Student: The target is the Bacillaceae molecular chaperone DnaJ, possibly just one domain: MGICRDCFDGKIYDEHHQQYENLDREIIRLTEVSHFSYEEAFKRAIRLYPAVKNCPECNGTGKIGD
The starting antibody Fv is: VH: QVQLQQPGSELVRPGASVKLSCKASGYDVDPYAMHWVKQRPGQGLEWIGNIDLEDGDANYNEKFKRKATLTVDTSSNTAYMELSSLTSEDSAVYFCTVYGPYYWGQGTSVTVSS VL: DVVMTQTPLSLPVSLGDQASISCRSSQSFLPRLGLISLHWYLQKPGQSPKLLIYKIKIRFSGVPDRFSGSGSGTDFTLKISRVEAEDLGVYFCSQKLHSLTTFGGGTKLEIK

Computed backbone of the complex, before any changes:
């Protein structure tokens, strides 16, 4: 049972979502202006702009070996 | 559609300084920071640093901390990079970029002529 | 200090060939999320770089589907399924980690 390398804790970007550009720009802002790590920025940004979907490789679990 | 306007060229003497501008316009989503990138002829790209377009907080690549100074005029949405103590190694094209960097200006060609 | 190593430095092709360009990160402490800022650019002669692929594998607006990106960890690949004349130029990867952006050294895609 390992960490899924195709996603972020079971989630991937949904680039067709209407909020995708806002999510992308917020992650950029948090990392460049507020100096958050990408992990911290992602967690914060998806709370505002949930333009994500379950990773098909791990079926949303974030783990491989199921 | 964002546009980044840069002057086309600057001719400067060794030892002098030059101040390059980059004006952002036409964007739907506000850029948060302006990045600067150097490209010497026939060479790759070097990231110089970025500057927060709202408060002027700048971050620099260590290699450029003594060469470049980034500033911003928030009223005109224009970022500036001043290059000091110019030598022939500073002859390059200097690009500004936004959105991490998704969009690029056309670049300013700086020629340091002895 | 993150170093991005691109190979090959020059890639001679015939039109219609498949092309594959590699980018390797020297990062030894990369968190998984830091690698999502890996992007690919094409710079045509006399022009500024143009974004092709961002976040490893997402095509930027207007980029043809013959361009694809893949990879994980420290190893990333840009593929062009059928090279066209408009695809010639220098390809760069970039990565932002710990607020520092670094670029690969470039790969020149050129006609044999």
């Amino acid at each position: 049972m390992g960490i899924c390398r195709d996603c972020f804790d079971g989630k991937i970007y949904d680039e067709h979502h209407q909020q995708y550009e806002n999510l992308d720009r917020e992650i950029i802002r948090l990392t460049e202006v507020s100096h958050f790590s990408y992990e911290e920025a992602f967690k914060r940004a998806i709370r505002l702009y949930p333009a994500v979907k379950n990773c098909p490789e791990c079926n949303g679990t974030g783990k491989i070996g199921d | 559609q964002v546009q980044l306007q840069q002057p086309g060229s600057e001719l400067v003497r060794p030892g002098a300084s030059v101040k390059l501008s980059c004006k952002a316009s036409g964007y739907d989503v506000d850029p948060y920071a302006m990045h600067w990138v150097k490209q010497r002829p026939g060479q790759g790209l070097e990231w110089i640093g970025n500057i927060d377009l709202e408060d002027g907080d700048a971050n620099y690549n260590e290699k450029f901390k003594r060469k470049a100074t980034l500033t911003v005029d928030t009223s005109s949405n224009t970022a500036y990079m001043e290059l000091s103590s110019l030598t022939s190694e500073d002859s390059a094209v200097y690009f500004c970029t936004v959105y991490g960097p998704y969009y690029w200006g056309q670049g300013t060609s700086v020629t340091v002529s002895s | 200090d993150v170093v991005m190593t691109q190979t090959p430095l020059s890639l001679p092709v015939s039109l219609g060939d498949q092309a594959s360009i590699s980018c390797r990160s020297s990062q030894s402490f990369l968190p998984r999320l830091g690698l999502i800022s890996l992007h690919w650019y094409l710079q045509k002669p006399g022009q500024s770089p143009k974004l092709l692929i961002y976040k490893i594998k997402i095509r930027f607006s207007g980029v043809p589907d013959r361009f694809s990106g893949s990879g994980s960890g420290t190893d990333f690949t840009l593929k062009i399924s059928r090279v066209e004349a408009e695809d010639l130029g220098v390809y760069f990867c970039s990565q932002k980690l710990h607020s520092l952006t670094t670029f690969g050294g470039g790969t020149k895609l050129e006609i044999k």
How does it sit?

Tutor: Every structure and outcome here is predicted, not measured. Numbering is sequential along each chain; binder residues carry HC (heavy chain) or LC (light chain), and unmarked residues are the target's. The heavy chain lies against helical Arg25, Ile28, Arg29 and Val33. LC Lys55 and HC Tyr102 engage Asp24, HC His35 and LC Lys96 engage Glu32, and the light chain also meets Tyr13, Tyr20 and Tyr38.

Student: The first round changes LC leucine 33 to lysine and glycine 34 to isoleucine, in CDR-L1. What happens?

Tutor: The modelled interaction gets stronger, making this the running best. The old residues hardly engaged the target. LC Lys33 now bonds backbone to backbone with Arg5 and touches Asp6, while LC Ile34 nestles among Cys7, Phe8, Ile12, Tyr13 and Phe42. Burying that greasy patch plausibly helps, though neither mutation is isolated.

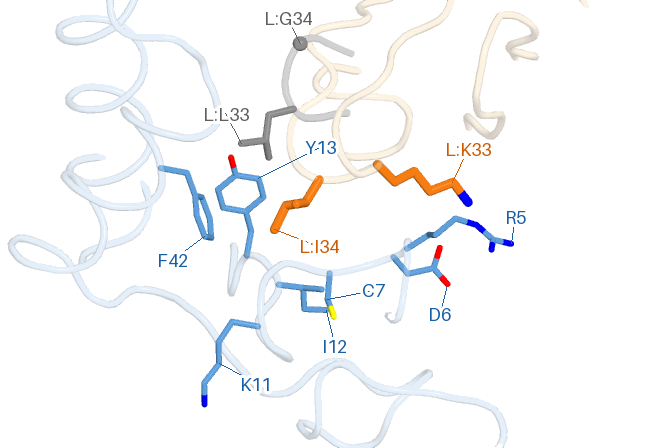
LC Lys33 and Ile34 near Arg5, Asp6, Tyr13 and Phe42, with old side chains gray (overlaid on the new pose), new ones orange and target residues blue. Here and below, any dashes link polar atoms that lie close in one sampled model; the discussion ignores those that don't recur across predictions.

Student: And neighbouring LC leucine 35 to phenylalanine?

Tutor: This is expected to be a much stronger binder, and becomes the running best. The ring keeps leucine's contacts with Tyr38, Glu39 and Phe42 and adds Phe8, probably fitting this aromatic cluster better. LC Arg32 also gains hydrogen bonds to the Cys4 and Cys7 backbone.

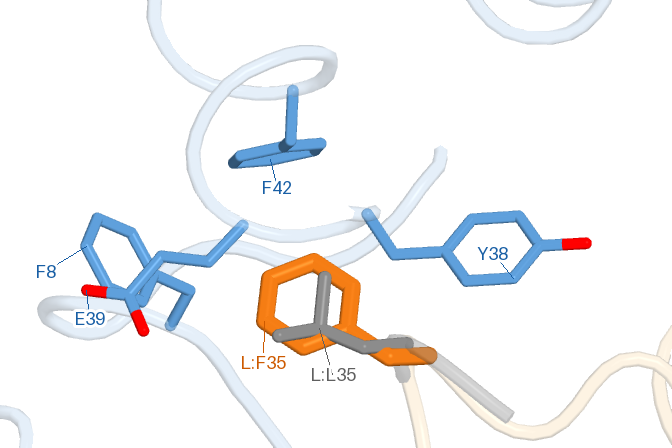
LC leucine 35 to phenylalanine, with Phe8, Tyr38, Glu39 and Phe42.

Student: What about HC tyrosine 99 to tryptophan, LC arginine 32 to tyrosine and LC phenylalanine 35 to tyrosine?

Tutor: It ranks far worse. HC Trp99, in CDR-H3, gives up tyrosine's contact with Arg25. LC Tyr32 touches Ile3 and Arg5 but loses arginine's backbone bonds. LC Tyr35 keeps the same partners, though its hydroxyl may suit them poorly. Any could be responsible.

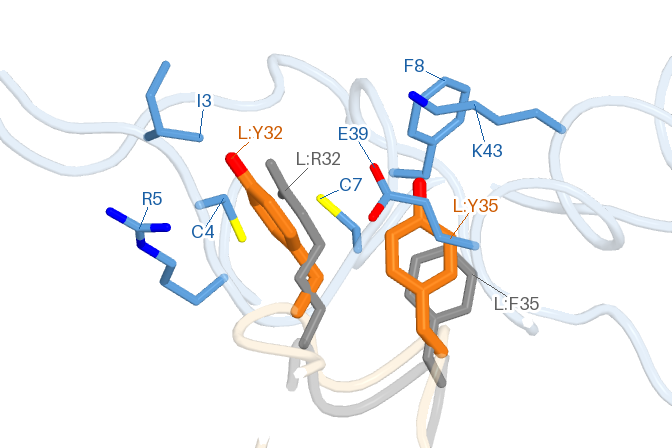
LC Tyr32 and Tyr35, with Ile3, Cys4, Arg5, Cys7 and Phe8.

Student: Suppose HC valine 29 goes to serine, HC tyrosine 32 to glycine and LC leucine 30 to glutamate.

Tutor: The combination is predicted to be deleterious. The smaller CDR-H1 residues largely let go of Arg25 and Arg29, and LC Glu30 loses leucine's backbone hydrogen bond to Arg5. A new salt bridge from HC Asp28 to Arg25 apparently cannot compensate.

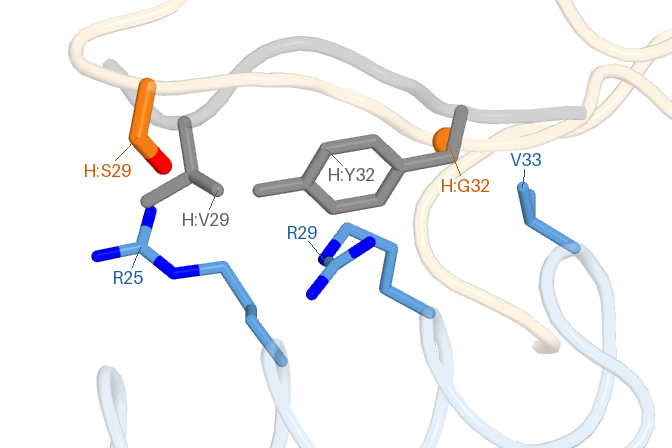
HC Ser29 and Gly32, with Arg25, Arg29 and Val33.

Student: HC tyrosine 102 to aspartate, with LC lysine 33 to aspartate?

Tutor: That is far less likely to bind, by the model. HC Tyr102 hydrogen-bonded to Asp24 and leaned on Ile28; aspartate does neither. LC Asp33 keeps its backbone bond and adds a salt bridge to Arg5, but sits near Asp6, which may repel it.

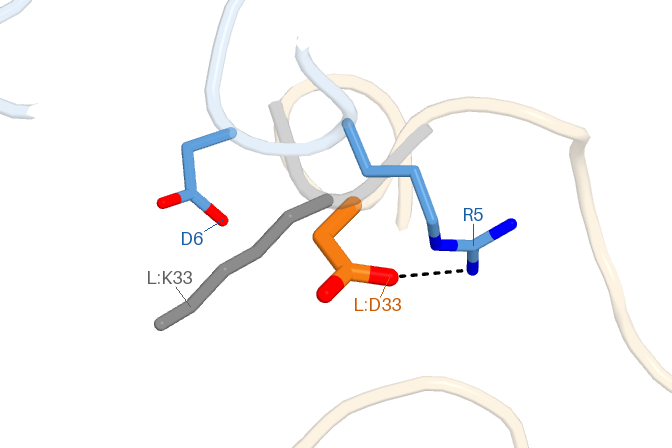
LC lysine 33 to aspartate, beside Arg5 and Asp6.

Student: How about HC tyrosine 32 to glycine, HC tyrosine 99 to arginine and LC serine 37 to methionine?

Tutor: This ranks better and becomes the running best. HC Arg99 keeps the Arg25 contact despite their shared charge, reaches Ile28, and forms salt bridges with Glu21 and Asp24. LC Met37 trades a hydrogen bond to Tyr38 for packing. HC Gly32 again releases Arg29, so that contact seems dispensable here. Credit belongs to the set.

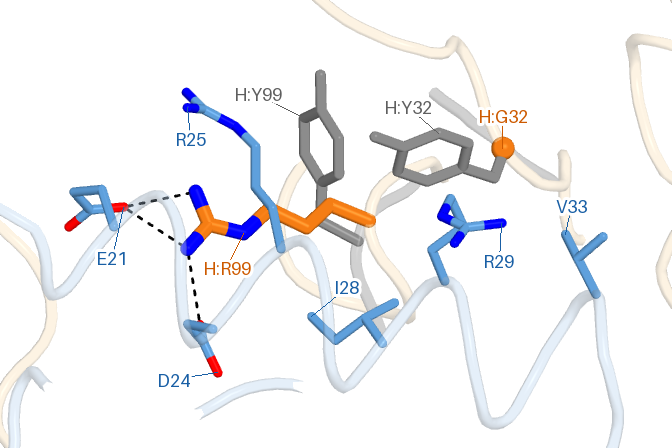
HC Arg99 and Gly32, with Glu21, Asp24, Arg25, Ile28 and Arg29.

Student: Then HC asparagine 59 to glutamine and LC lysine 55 to valine?

Tutor: A much weaker binder is expected, with no reliable placement on the target. HC Asn59 only grazed the target's His35, whereas LC Lys55, in CDR-L2, touched Tyr13, hydrogen-bonded to Tyr20 and paired with Asp24. Losing that long, charged side chain is the likelier cause.

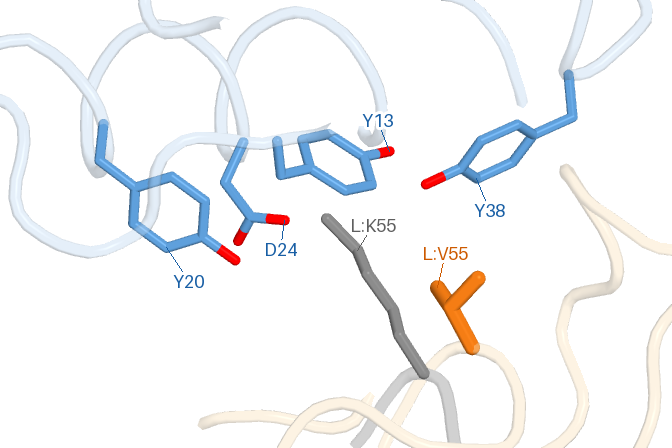
LC lysine 55 to valine, with Tyr13, Tyr20, Asp24 and Tyr38.

Student: What does LC tyrosine 54 to arginine do, in the framework?

Tutor: It is predicted to be neutral, so it isn't carried forward. Packing and a hydrogen bond with Tyr20 give way to salt bridges with Glu21 and Asp24, seemingly an even trade.

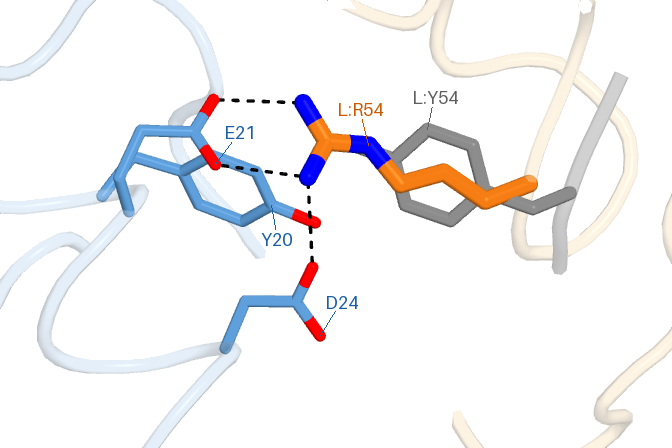
LC tyrosine 54 to arginine, with Tyr20, Glu21 and Asp24.

Student: And HC tyrosine 102 to asparagine, LC tyrosine 54 to glutamate and LC lysine 55 to threonine?

Tutor: The modelled interaction gets far weaker, and the pose is uncertain. The original residues held Tyr20 and Asp24 between them. Removing them together, while bringing a negative charge toward an acidic helix, plausibly undoes that grip.

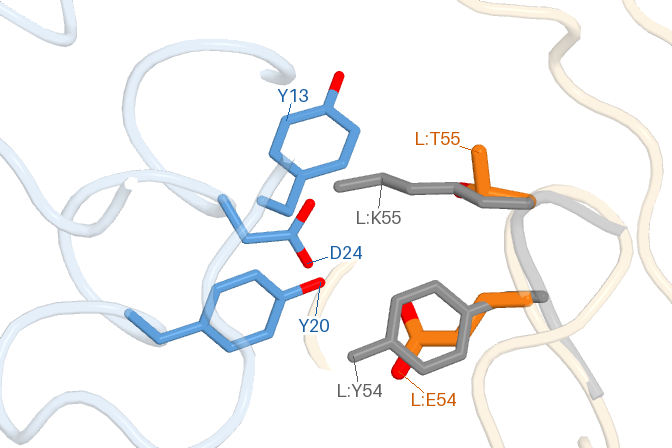
LC Glu54 and Thr55 overlaid on the earlier pose, with Tyr13, Tyr20 and Asp24.

Student: LC phenylalanine 35 to tryptophan, plus LC lysine 96 to valine?

Tutor: The pair ranks worse. Tryptophan keeps Phe8, Tyr38 and Glu39 but loses Phe42, perhaps being too bulky. LC Lys96, in CDR-L3, by now only brushed Thr31, Glu32 and Tyr38; valine brushes just Tyr38. The bond from LC Leu30 to Arg5 also disappears.

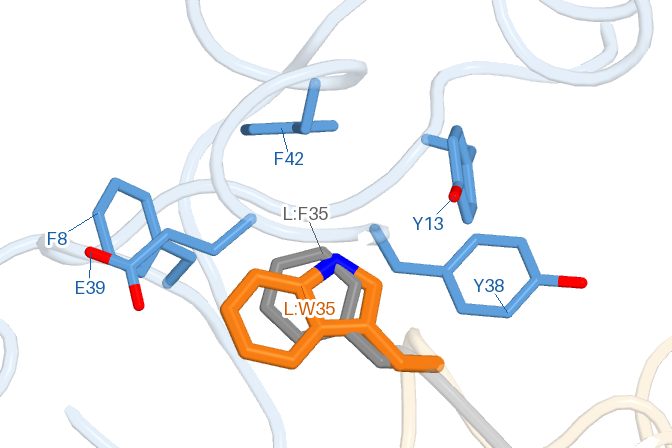
LC phenylalanine 35 to tryptophan, with Phe8, Tyr38, Glu39 and Phe42.

Student: What if LC tyrosine 54 goes to glycine and LC lysine 96 to glutamate?

Tutor: By the model, binding is much less likely, and no trustworthy pose emerges. Glycine removes the ring that met Tyr20, and glutamate would put a negative charge near Glu32. Either could matter.

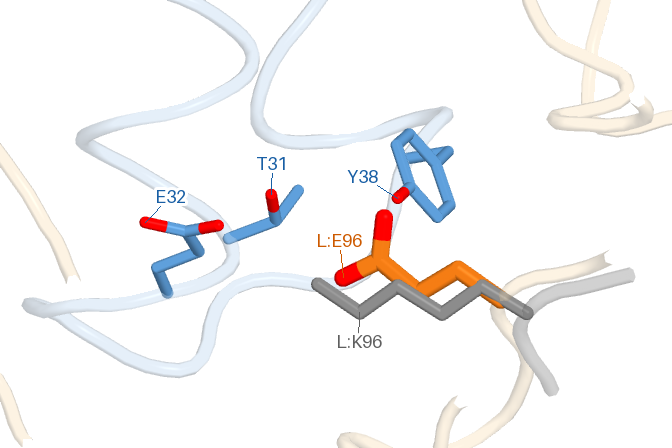
LC lysine 96 to glutamate overlaid on the earlier pose, with Thr31, Glu32 and Tyr38.

Student: HC aspartate 28 to lysine?

Tutor: It ranks about the same and isn't kept. Neither side chain makes lasting contact with the target, which may explain why reversing the charge matters so little.

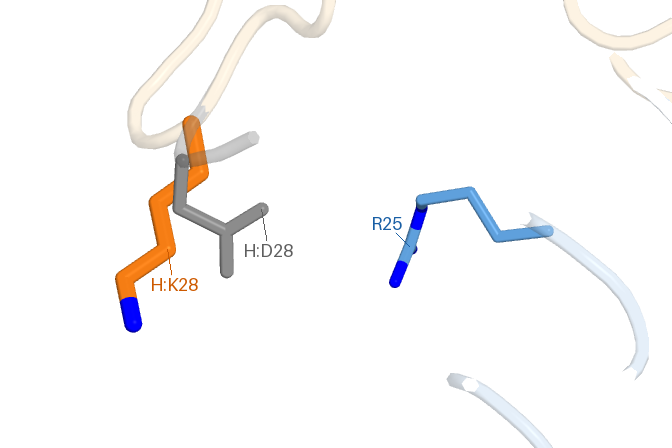
HC aspartate 28 to lysine, shown with Arg25.

Student: How do HC aspartate 52 to valine and LC methionine 37 to tryptophan fare?

Tutor: The modelled interaction is essentially unchanged, so the running best stands. In CDR-H2, valine touches Val33 as aspartate did. Tryptophan extends from Tyr38 to Ile27 and Ile28, but LC Lys55 loses its bond to Tyr20, so gains and losses may cancel.

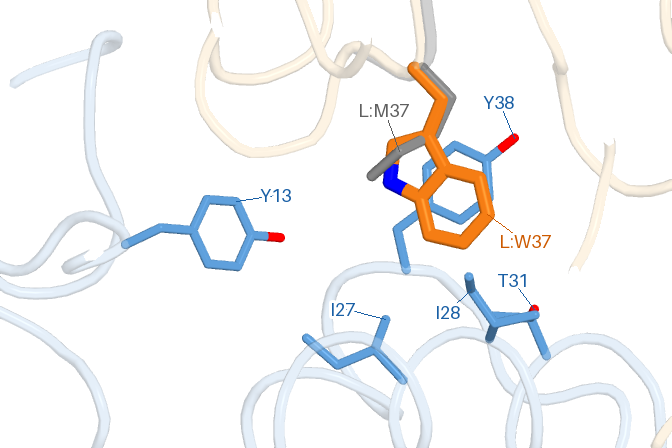
LC methionine 37 to tryptophan, with Ile27, Ile28 and Tyr38.

Student: And HC arginine 99 to isoleucine?

Tutor: The predicted effect is neutral; arginine stays. Isoleucine keeps the Arg25 contact but loses Ile28 and the salt bridges to Glu21 and Asp24. Perhaps relieving repulsion from Arg25 offsets that. Those bridges, then, don't appear essential.

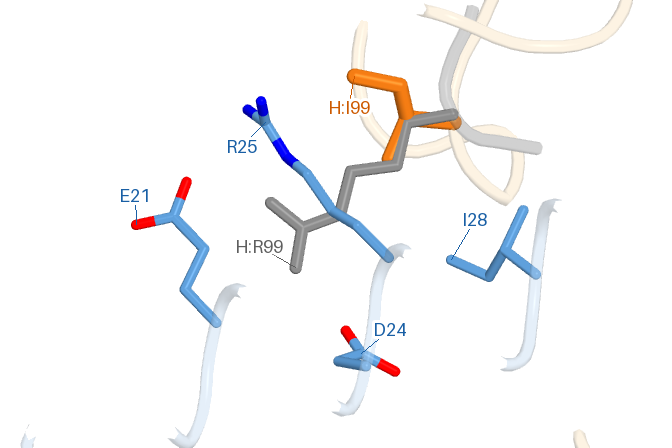
HC arginine 99 to isoleucine, with Glu21, Asp24, Arg25 and Ile28.

Student: LC leucine 30 to arginine?

Tutor: This is expected to be a far weaker binder. The backbone hydrogen bond to Arg5 gives way to positive charge facing positive charge. Since glutamate here also lost that bond, leucine may help shape the loop, beyond simply avoiding repulsion.

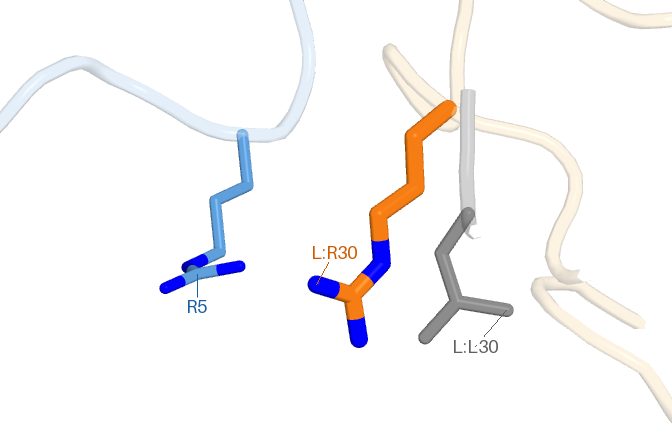
LC leucine 30 to arginine near Arg5, with the old binder overlaid on the new pose.

Student: HC alanine 33 to tyrosine, together with LC methionine 37 to tryptophan?

Tutor: The modelled interaction gets weaker. Tryptophan spreads from Tyr38 to Ile27, Ile28 and Thr31. HC Tyr33 adds Val33 to alanine's Glu32 contact, but HC Asp52 loses Val33 and HC Asp57 loses its hydrogen bond to the target's His35. Tryptophan was tolerated earlier with another partner, so crowding by tyrosine is the likelier explanation.

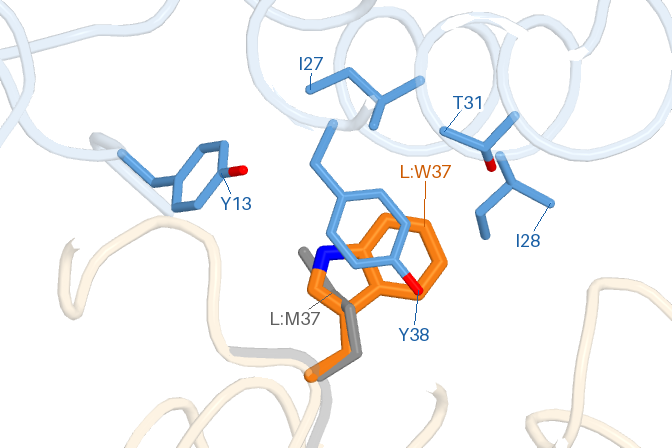
LC methionine 37 to tryptophan, with Ile27, Ile28, Thr31 and Tyr38.

Student: What about HC aspartate 52 to tryptophan?

Tutor: It is predicted to be deleterious. The ring keeps Val33 and reaches Arg29, but HC Ala33 and Gly100 lose Glu32, and HC Asp57 again loses the target's His35. Bulk here seems to dislodge neighbouring contacts.

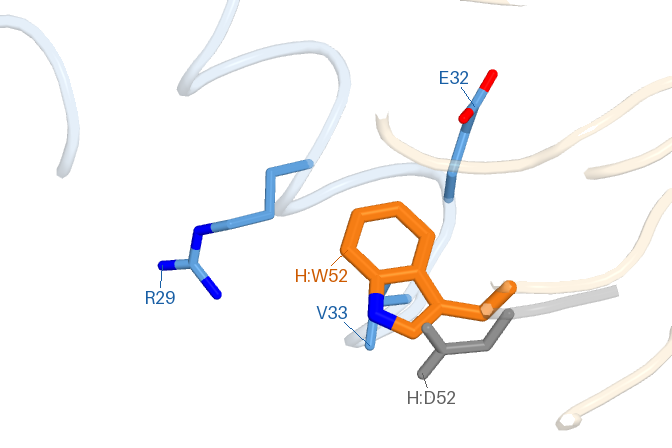
HC aspartate 52 to tryptophan, with Arg29, Glu32 and Val33.

Student: Which design is best overall?

Tutor: The one from round six, which ranks far better than the start and has a confidently predicted interface. It carries HC Gly32 and Arg99, and LC Lys33, Ile34, Phe35 and Met37: VH: QVQLQQPGSELVRPGASVKLSCKASGYDVDPGAMHWVKQRPGQGLEWIGNIDLEDGDANYNEKFKRKATLTVDTSSNTAYMELSSLTSEDSAVYFCTVRGPYYWGQGTSVTVSS VL: DVVMTQTPLSLPVSLGDQASISCRSSQSFLPRKIFIMLHWYLQKPGQSPKLLIYKIKIRFSGVPDRFSGSGSGTDFTLKISRVEAEDLGVYFCSQKLHSLTTFGGGTKLEIK

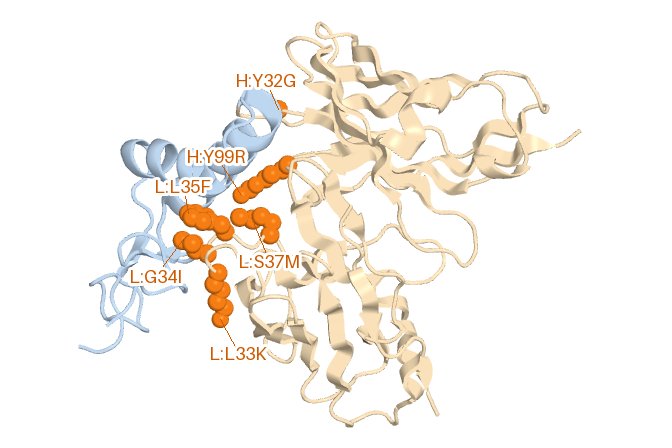
The final complex, target pale blue and binder pale orange, with side chains changed from the start as orange spheres.

Student: So what does this target want?

Tutor: The predictions favor hydrophobic side chains against the patch around Phe8, Tyr13, Tyr38 and Phe42: LC Ile34 and, most clearly, LC Phe35. They favor keeping LC Leu30, Arg32 and Lys33 bonded to the Cys4 to Cys7 loop. Around Tyr20 and Asp24, they favor LC Lys55, HC Tyr102 and tyrosine or arginine at LC 54, though much of that evidence comes from combined mutations. HC 99 accepts arginine or isoleucine, and HC 28 either charge.

They disfavor arginine at LC 30 and tryptophan at HC 52. Less certainly, avoid bulk at HC 33, enlarging LC Phe35, and negative charges near Asp6, Asp24 or Glu32.